Researcher: The target is recombination protein RecR from Candidatus Nomurabacteria: MDSIEKLAEIFKEFPGIGERQARRFVYFLMFKNGEYANNLSKLILELKKSASQCKECFKFFLSEKTKNGLCEICGNPNADSSMLMIVEKDSDLESIQKSHVYHGKYFILGGLVPIVEKNTKSRVRISELQEKIKREEKNGLKEIILAFSISPQGDHTDTYVQIFVKNWA

The starting minibinder is: QRRPGLQIIIISPDPRGPIIAAPKDGRLFLALPDGSAIEVASKEEARRRAEEYPKDDPEAFERRREAARRVLQ

A model of the two together, with the target as the first chain:
């Protein structure tokens, strides 16, 4: 595979990006000068070097902003430990956080539960969620908030997690 | 062995979207901006009904959450 094909295959992995748009990105990069391309590469590498994943909620954050491996939310002593909101991905958390209506803790599941499932644990953080709920019950957890997309897969994930939480013991 | 059950509330990722109480019997209740709640058949029905609500009242989030909690008591 040549460089055009290699880059297009990578861009096709981006959310919402198909073959046609991926190739548009590649030709755009070919049009831009070398300084543009060098800066893009540098910023990507800098992002990867500085990004960390919170050990409690699995949110990505810039490690320079906090300490102890916790994101700004999990490291905030004012976060309400009686509530845990479970979301699919980082952007869902960010949407709710920007509204300033919720002050509890979060957990990023990392995906939706497939309707025809096999190896659900390898796709989403079910085991990690179990351990998080177990720990938070000791800290007074009373309320689980399920915040998945309104879609067949999101509804299936709601049901799966509800059954899982109800049968936790 | 026996534990007080965790309360489960369902929302959309949009904080202005529906807030739904999910008691253990499997019913779903949509919390309304006025602090009441109504039974709904699905999250999709809840979303359709919530489209009629004002979107610019952040304090309504807490009122709807409290309504959902009352359903779960």
């Amino acid at each position: 595979m040549d460089s055009i094909e290699k880059l297009a295959e990578i861009f096709k992995e981006f959310p919402g990006i198909g073959e046609r748009q991926a190739r548009r990105f590649v030709y755009f990069l070919m049009f831009k000068n070398g300084e543009y391309a060098n800066n893009l590469s540098k910023l990507i590498l800098e992002l990867k070097k500085s990004a960390s994943q919170c050990k409690e909620c699995f949110k990505f954050f810039l490690s320079e902003k906090t300490k102890n491996g916790l994101c700004e939310i999990c490291g905030n002593p004012n976060a309400d430990s009686s509530m845990l909101m479970i979301v699919e991905k980082d952007s869902d958390l960010e949407s709710i956080q920007k509204s300033h209506v919720y002050h509890g803790k979060y957990f990023i599941l990392g995906g939706l539960v497939p309707i025809v499932e096999k190896n659900t644990k390898s796709r989403v953080r079910i085991s990690e969620l179990q351990e998080k709920i177990k720990r938070e019950e000791k800290n007074g957890l009373k309320e689980i908030i399920l915040a998945f997309s309104i879609s067949p897969q999101g509804d299936h994930t709601d049901t799966y997690v509800q059954i899982f939480v109800k049968n936790w013991a | 062995q026996r534990r007080p059950g965790l309360q489960i509330i369902i929302i959309s990722p949009d904080p202005r979207g529906p807030i739904i109480a999910a008691p253990k019997d499997g019913r779903l209740f949509l919390a309304l901006p006025d602090g009441s709640a109504i039974e709904v058949a699905s999250k999709e029905e809840a979303r359709r009904r919530a489209e009629e609500y004002p979107k610019d009242d952040p304090e309504a989030f807490e009122r709807r959450r409290e309504a959902a909690r009352r359903v779960l008591q």

Modeller: Every structure and binding outcome here is a computed prediction, not a measurement.

Researcher: Binder loop residue K24 only grazes target K166. How does binding shift, if at all, with K to Q at position 24?

Modeller: It isn't predicted to shift, so K24 stays. Glutamine also just brushes target K166, suggesting that charge matters little at this peripheral spot.

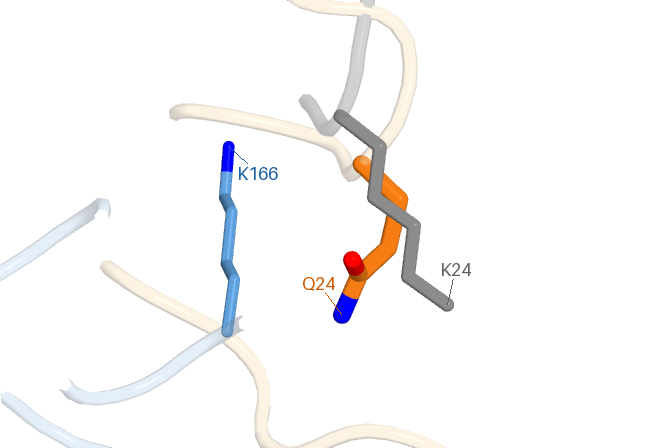
K to Q at position 24 beside target K166, with the old side chain gray, the new one orange and target residues blue. Only one of the repeated predictions is pictured each time, with dashes for its possible hydrogen bonds; the text counts only contacts that most of the models share.

Researcher: Binder loop residue I11 nestles against target M85, I145 and A147, with a backbone hydrogen bond to L146. Does I to Y at position 11 improve binding?

Modeller: No, predicted binding worsens, so I11 stays. Tyrosine keeps those contacts, but binder I10 loses target L146 and binder S12 loses target I150. The bulky ring probably displaces its neighbours.

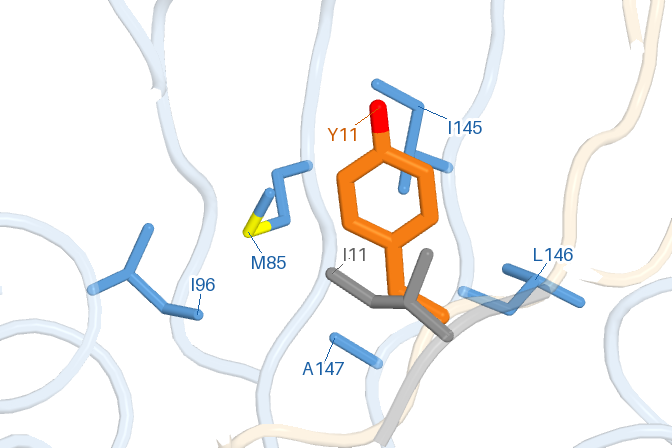
I to Y at position 11, with target M85, I96, I145, L146 and A147.

Researcher: Q7, in the binder's first strand, makes backbone hydrogen bonds with target K142 and I144. Is Q to R at position 7 better or worse than the running best?

Modeller: Better; predicted binding improves, and this mutant becomes the running best. Arginine preserves the backbone pairing and lies against target E143, forming a salt bridge that plausibly explains the gain in this design.

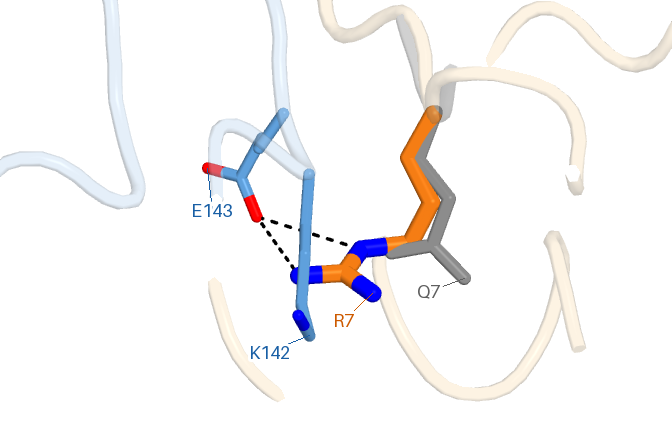
Q to R at position 7, with target K142 and E143.

Researcher: On that strand, binder I10 rests against target L146. What happens to binding with I to T at position 10?

Modeller: It shifts sharply downward in the prediction, so I10 stays. Threonine hydrogen-bonds to target D158 and Q162 but leaves L146. Those polar bonds apparently can't compensate for a smaller hydrophobic side chain.

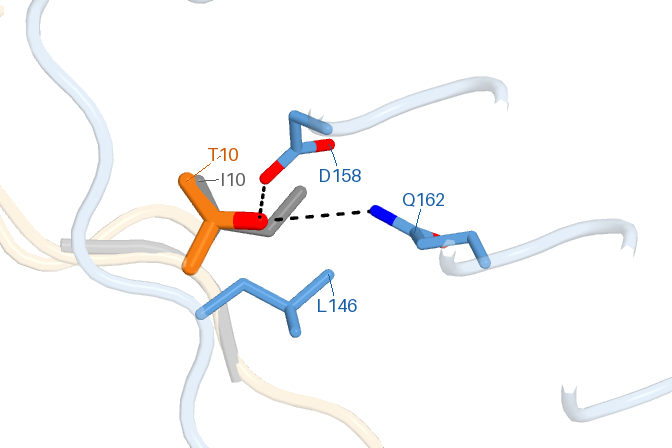
I to T at position 10, with target L146, D158 and Q162.

Researcher: R65, in the binder's second helix, forms a salt bridge with target E143. Does R to F at position 65 improve binding?

Modeller: Yes, by a large predicted margin, making this the running best, with R7 retained. Phenylalanine gives up the bridge and settles against target M83 and I145. Covering that hydrophobic patch probably outweighs the lost charge pair, especially as binder R7 and R69 already serve target E143.

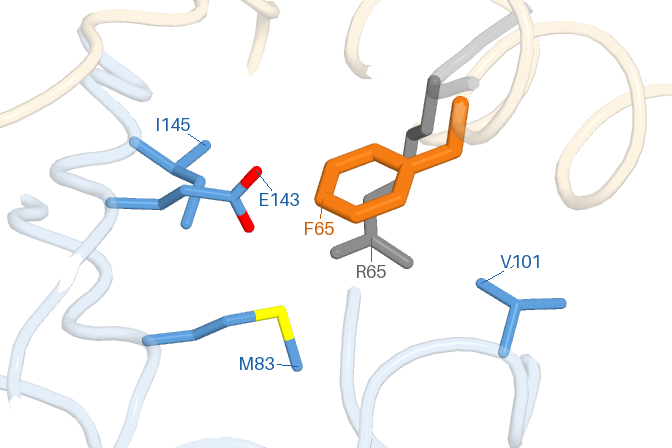
R to F at position 65, with target M83, V101, E143 and I145.

Researcher: Binder loop residue P13 sits against target D92, A147, F148 and S149. I'm weighing P to A at position 13. Is it better or worse than the running best?

Modeller: Much worse; predicted binding drops steeply, and P13 stays. Alanine holds on to target D92 alone. Proline's ring probably both fills this site and stiffens the loop.

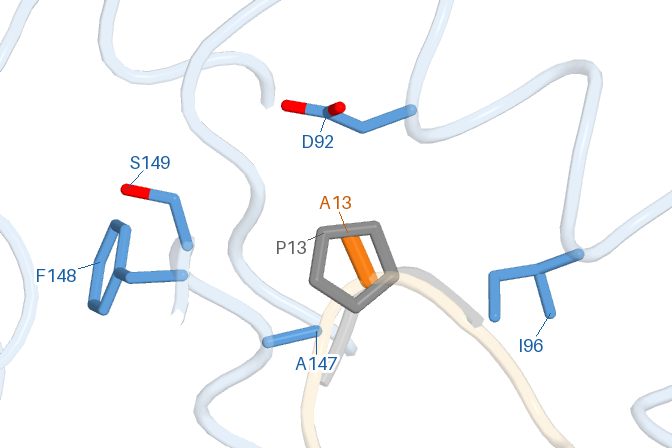
P to A at position 13, with target D92, I96, A147, F148 and S149.

Researcher: Binder loop residue D57 has no consistent target contact. Can you tell me how binding shifts with D to S at position 57?

Modeller: It doesn't shift in the prediction, so D57 stays. Serine makes no lasting contact either, which likely explains the indifference.

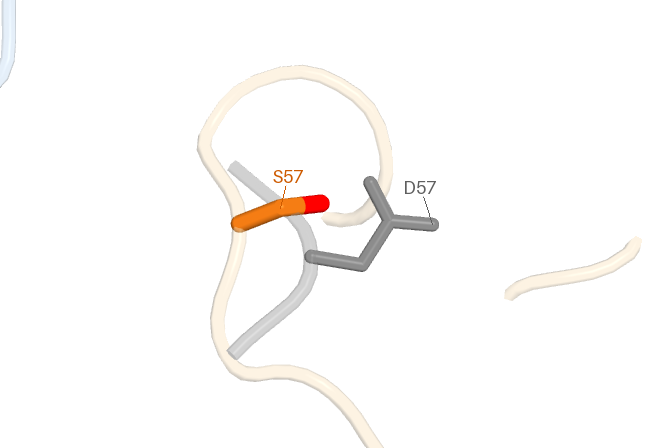
D to S at position 57, with no target residue near enough to draw.

Researcher: Binder strand residue I9 pairs through its backbone with target I144 and L146. Does I to L at position 9 improve binding?

Modeller: No, it's predicted to be roughly neutral, and I9 stays. Leucine keeps the pairing and adds contact with target I145. The main contribution here seems to be backbone hydrogen bonding, which either residue supplies.

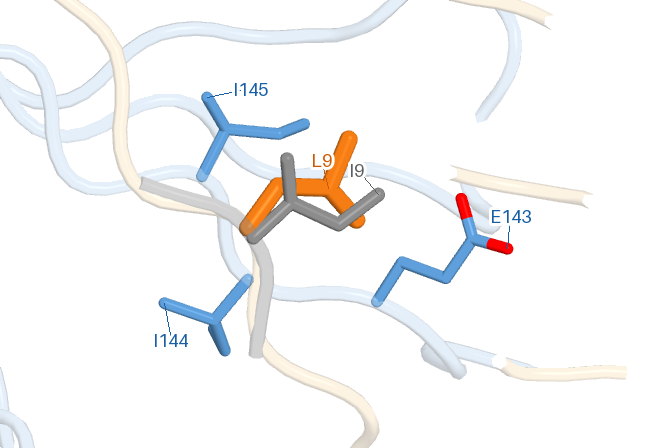
I to L at position 9, with target E143, I144 and I145.

Researcher: Next door, binder I8 lies against target L146, Q162, V165 and K166. Would I to N at position 8 bind better or worse than the running best?

Modeller: Far worse, by prediction, so I8 stays. Asparagine retains only target Q162, and binder R7 loses its backbone bond to target K142. A polar amide probably suits this largely hydrophobic groove poorly, loosening the adjacent strand pairing too.

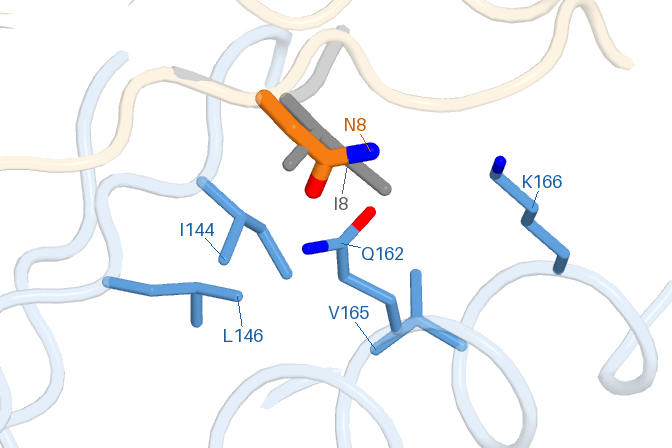
I to N at position 8, with target I144, L146, Q162, V165 and K166.

Researcher: Binder I11 still touches target M85, I145 and A147 and bonds to the L146 backbone. Which way does binding shift, if at all, with I to F at position 11?

Modeller: Predicted binding shifts downward, so I11 stays. Phenylalanine keeps those contacts and also reaches target I96, but binder P13 loses target A147 and S149. Both aromatics disturb nearby packing, which points to ring bulk rather than tyrosine's hydroxyl.

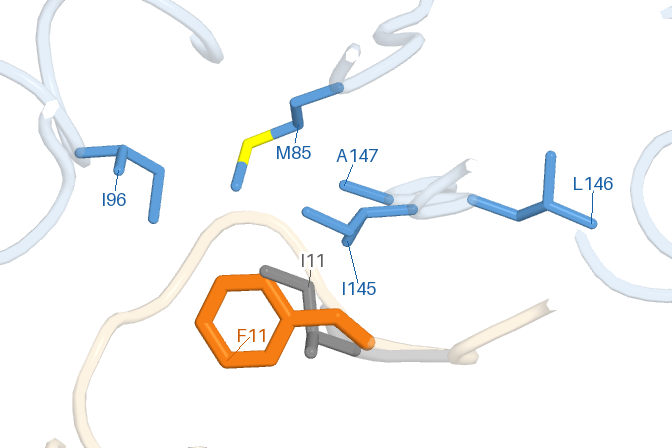
I to F at position 11, with target M85, I96, I145, L146 and A147.

Researcher: In the running best, binder I10 now leans on target D158. Does I to L at position 10 improve binding?

Modeller: No, the prediction is about level, and I10 stays. Leucine contacts target L146 and Q162 instead. Given the threonine result, hydrophobic bulk seems to matter more here than exact shape or partners.

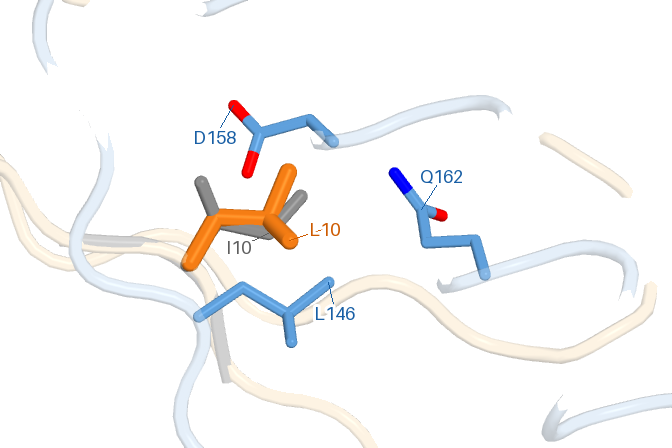
I to L at position 10, with target L146, D158 and Q162.

Researcher: Binder P13 still meets target D92, A147, F148 and S149. I'm considering P to G at position 13. Is it better or worse than the running best?

Modeller: Worse; computed binding falls heavily, so P13 stays. Glycine merely skims target D92, S95, A147 and F148, and binder P15 loses target S99. As with alanine, the likely cost is lost packing and a floppier loop.

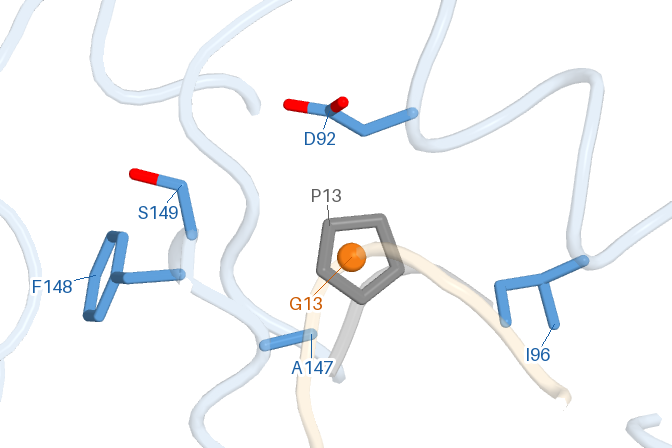
P to G at position 13, with target D92, I96, A147, F148 and S149.

Researcher: E44, in the binder's first helix, sits near target D155, another negative charge. How does binding shift with E to A at position 44?

Modeller: No shift is predicted, so E44 stays. Alanine removes the like-charge pairing and makes no stable contact. Any repulsion is probably weak, perhaps offset by binder K43 and R47, which form salt bridges with target D155.

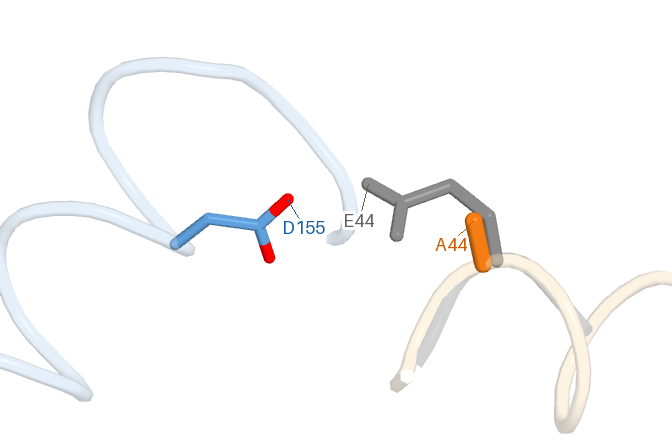
E to A at position 44, with target D155.

Researcher: Binder R7 has its salt bridge to target E143 and backbone bonds to K142 and I144. Does reverting R to Q at position 7 improve binding?

Modeller: No, it's roughly neutral in the prediction, and R7 stays. Glutamine keeps the backbone bonds and touches target E143 without the bridge. Arginine's earlier advantage thus seems to depend on context, fading once binder F65 is present; the contacts don't show why.

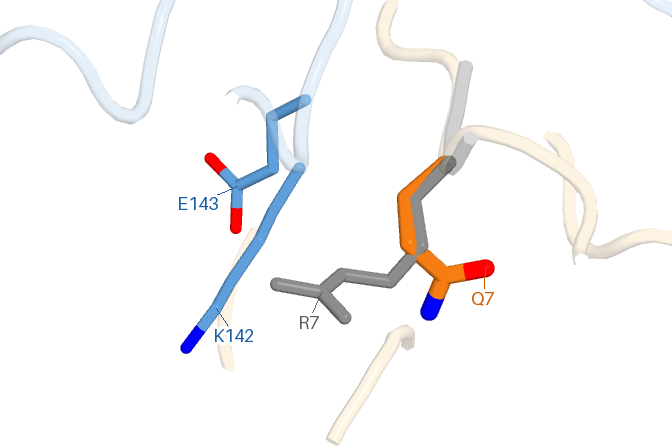
R to Q at position 7, with target K142 and E143.

Researcher: R69, in the binder's second helix, also lies against target E143 in a salt bridge. Is R to N at position 69 better or worse than the running best?

Modeller: Neither; predicted binding is about the same, so R69 stays. Asparagine hydrogen-bonds to target E143 instead, which apparently suffices while binder R7 supplies a countercharge.

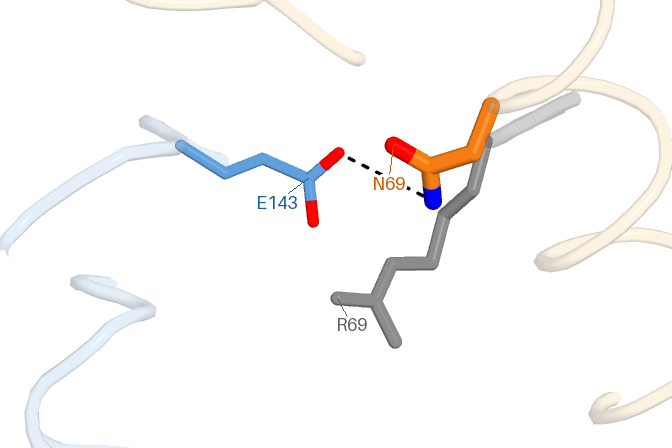
R to N at position 69, with target E143.

Researcher: Which design is best overall?

Modeller: The one combining two substitutions, Q to R at position 7 and R to F at position 65. It is predicted to bind far better than the start, with a confidently modelled interface: QRRPGLRIIIISPDPRGPIIAAPKDGRLFLALPDGSAIEVASKEEARRRAEEYPKDDPEAFERRFEAARRVLQ

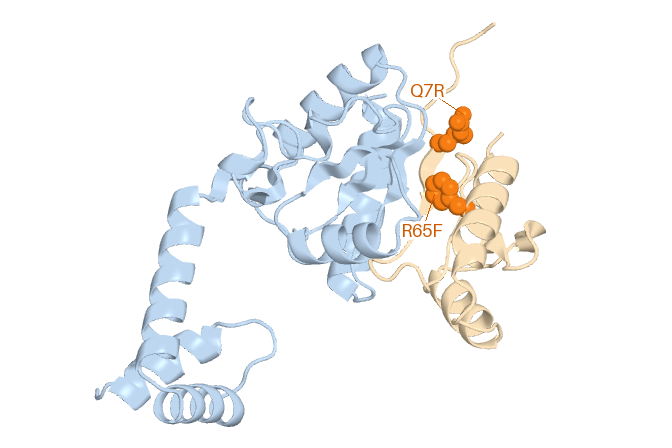
The whole final complex, target pale blue and binder pale orange, with the side chains that differ from the start as orange spheres.

Researcher: What does this target want from a binder?

Modeller: The predictions favor backbone pairing from binder positions 7, 9 and 11 along target K142 to L146, supported by hydrophobic side chains. They favor isoleucine at binder position 8, against target L146 and V165; isoleucine or leucine at 9 and 10; and isoleucine at 11, against target M85, I145 and A147. Binder P13 suits the site between target D92 and A147 to S149, and binder F65 covers target M83 and I145.

Charges seem more negotiable: either arginine facing target E143 can be replaced singly once binder F65 is present, and the changes at binder positions 24, 44 and 57 make little difference. The predictions argue against small polar residues at binder positions 8 and 10, aromatic rings at 11, and alanine or glycine at 13.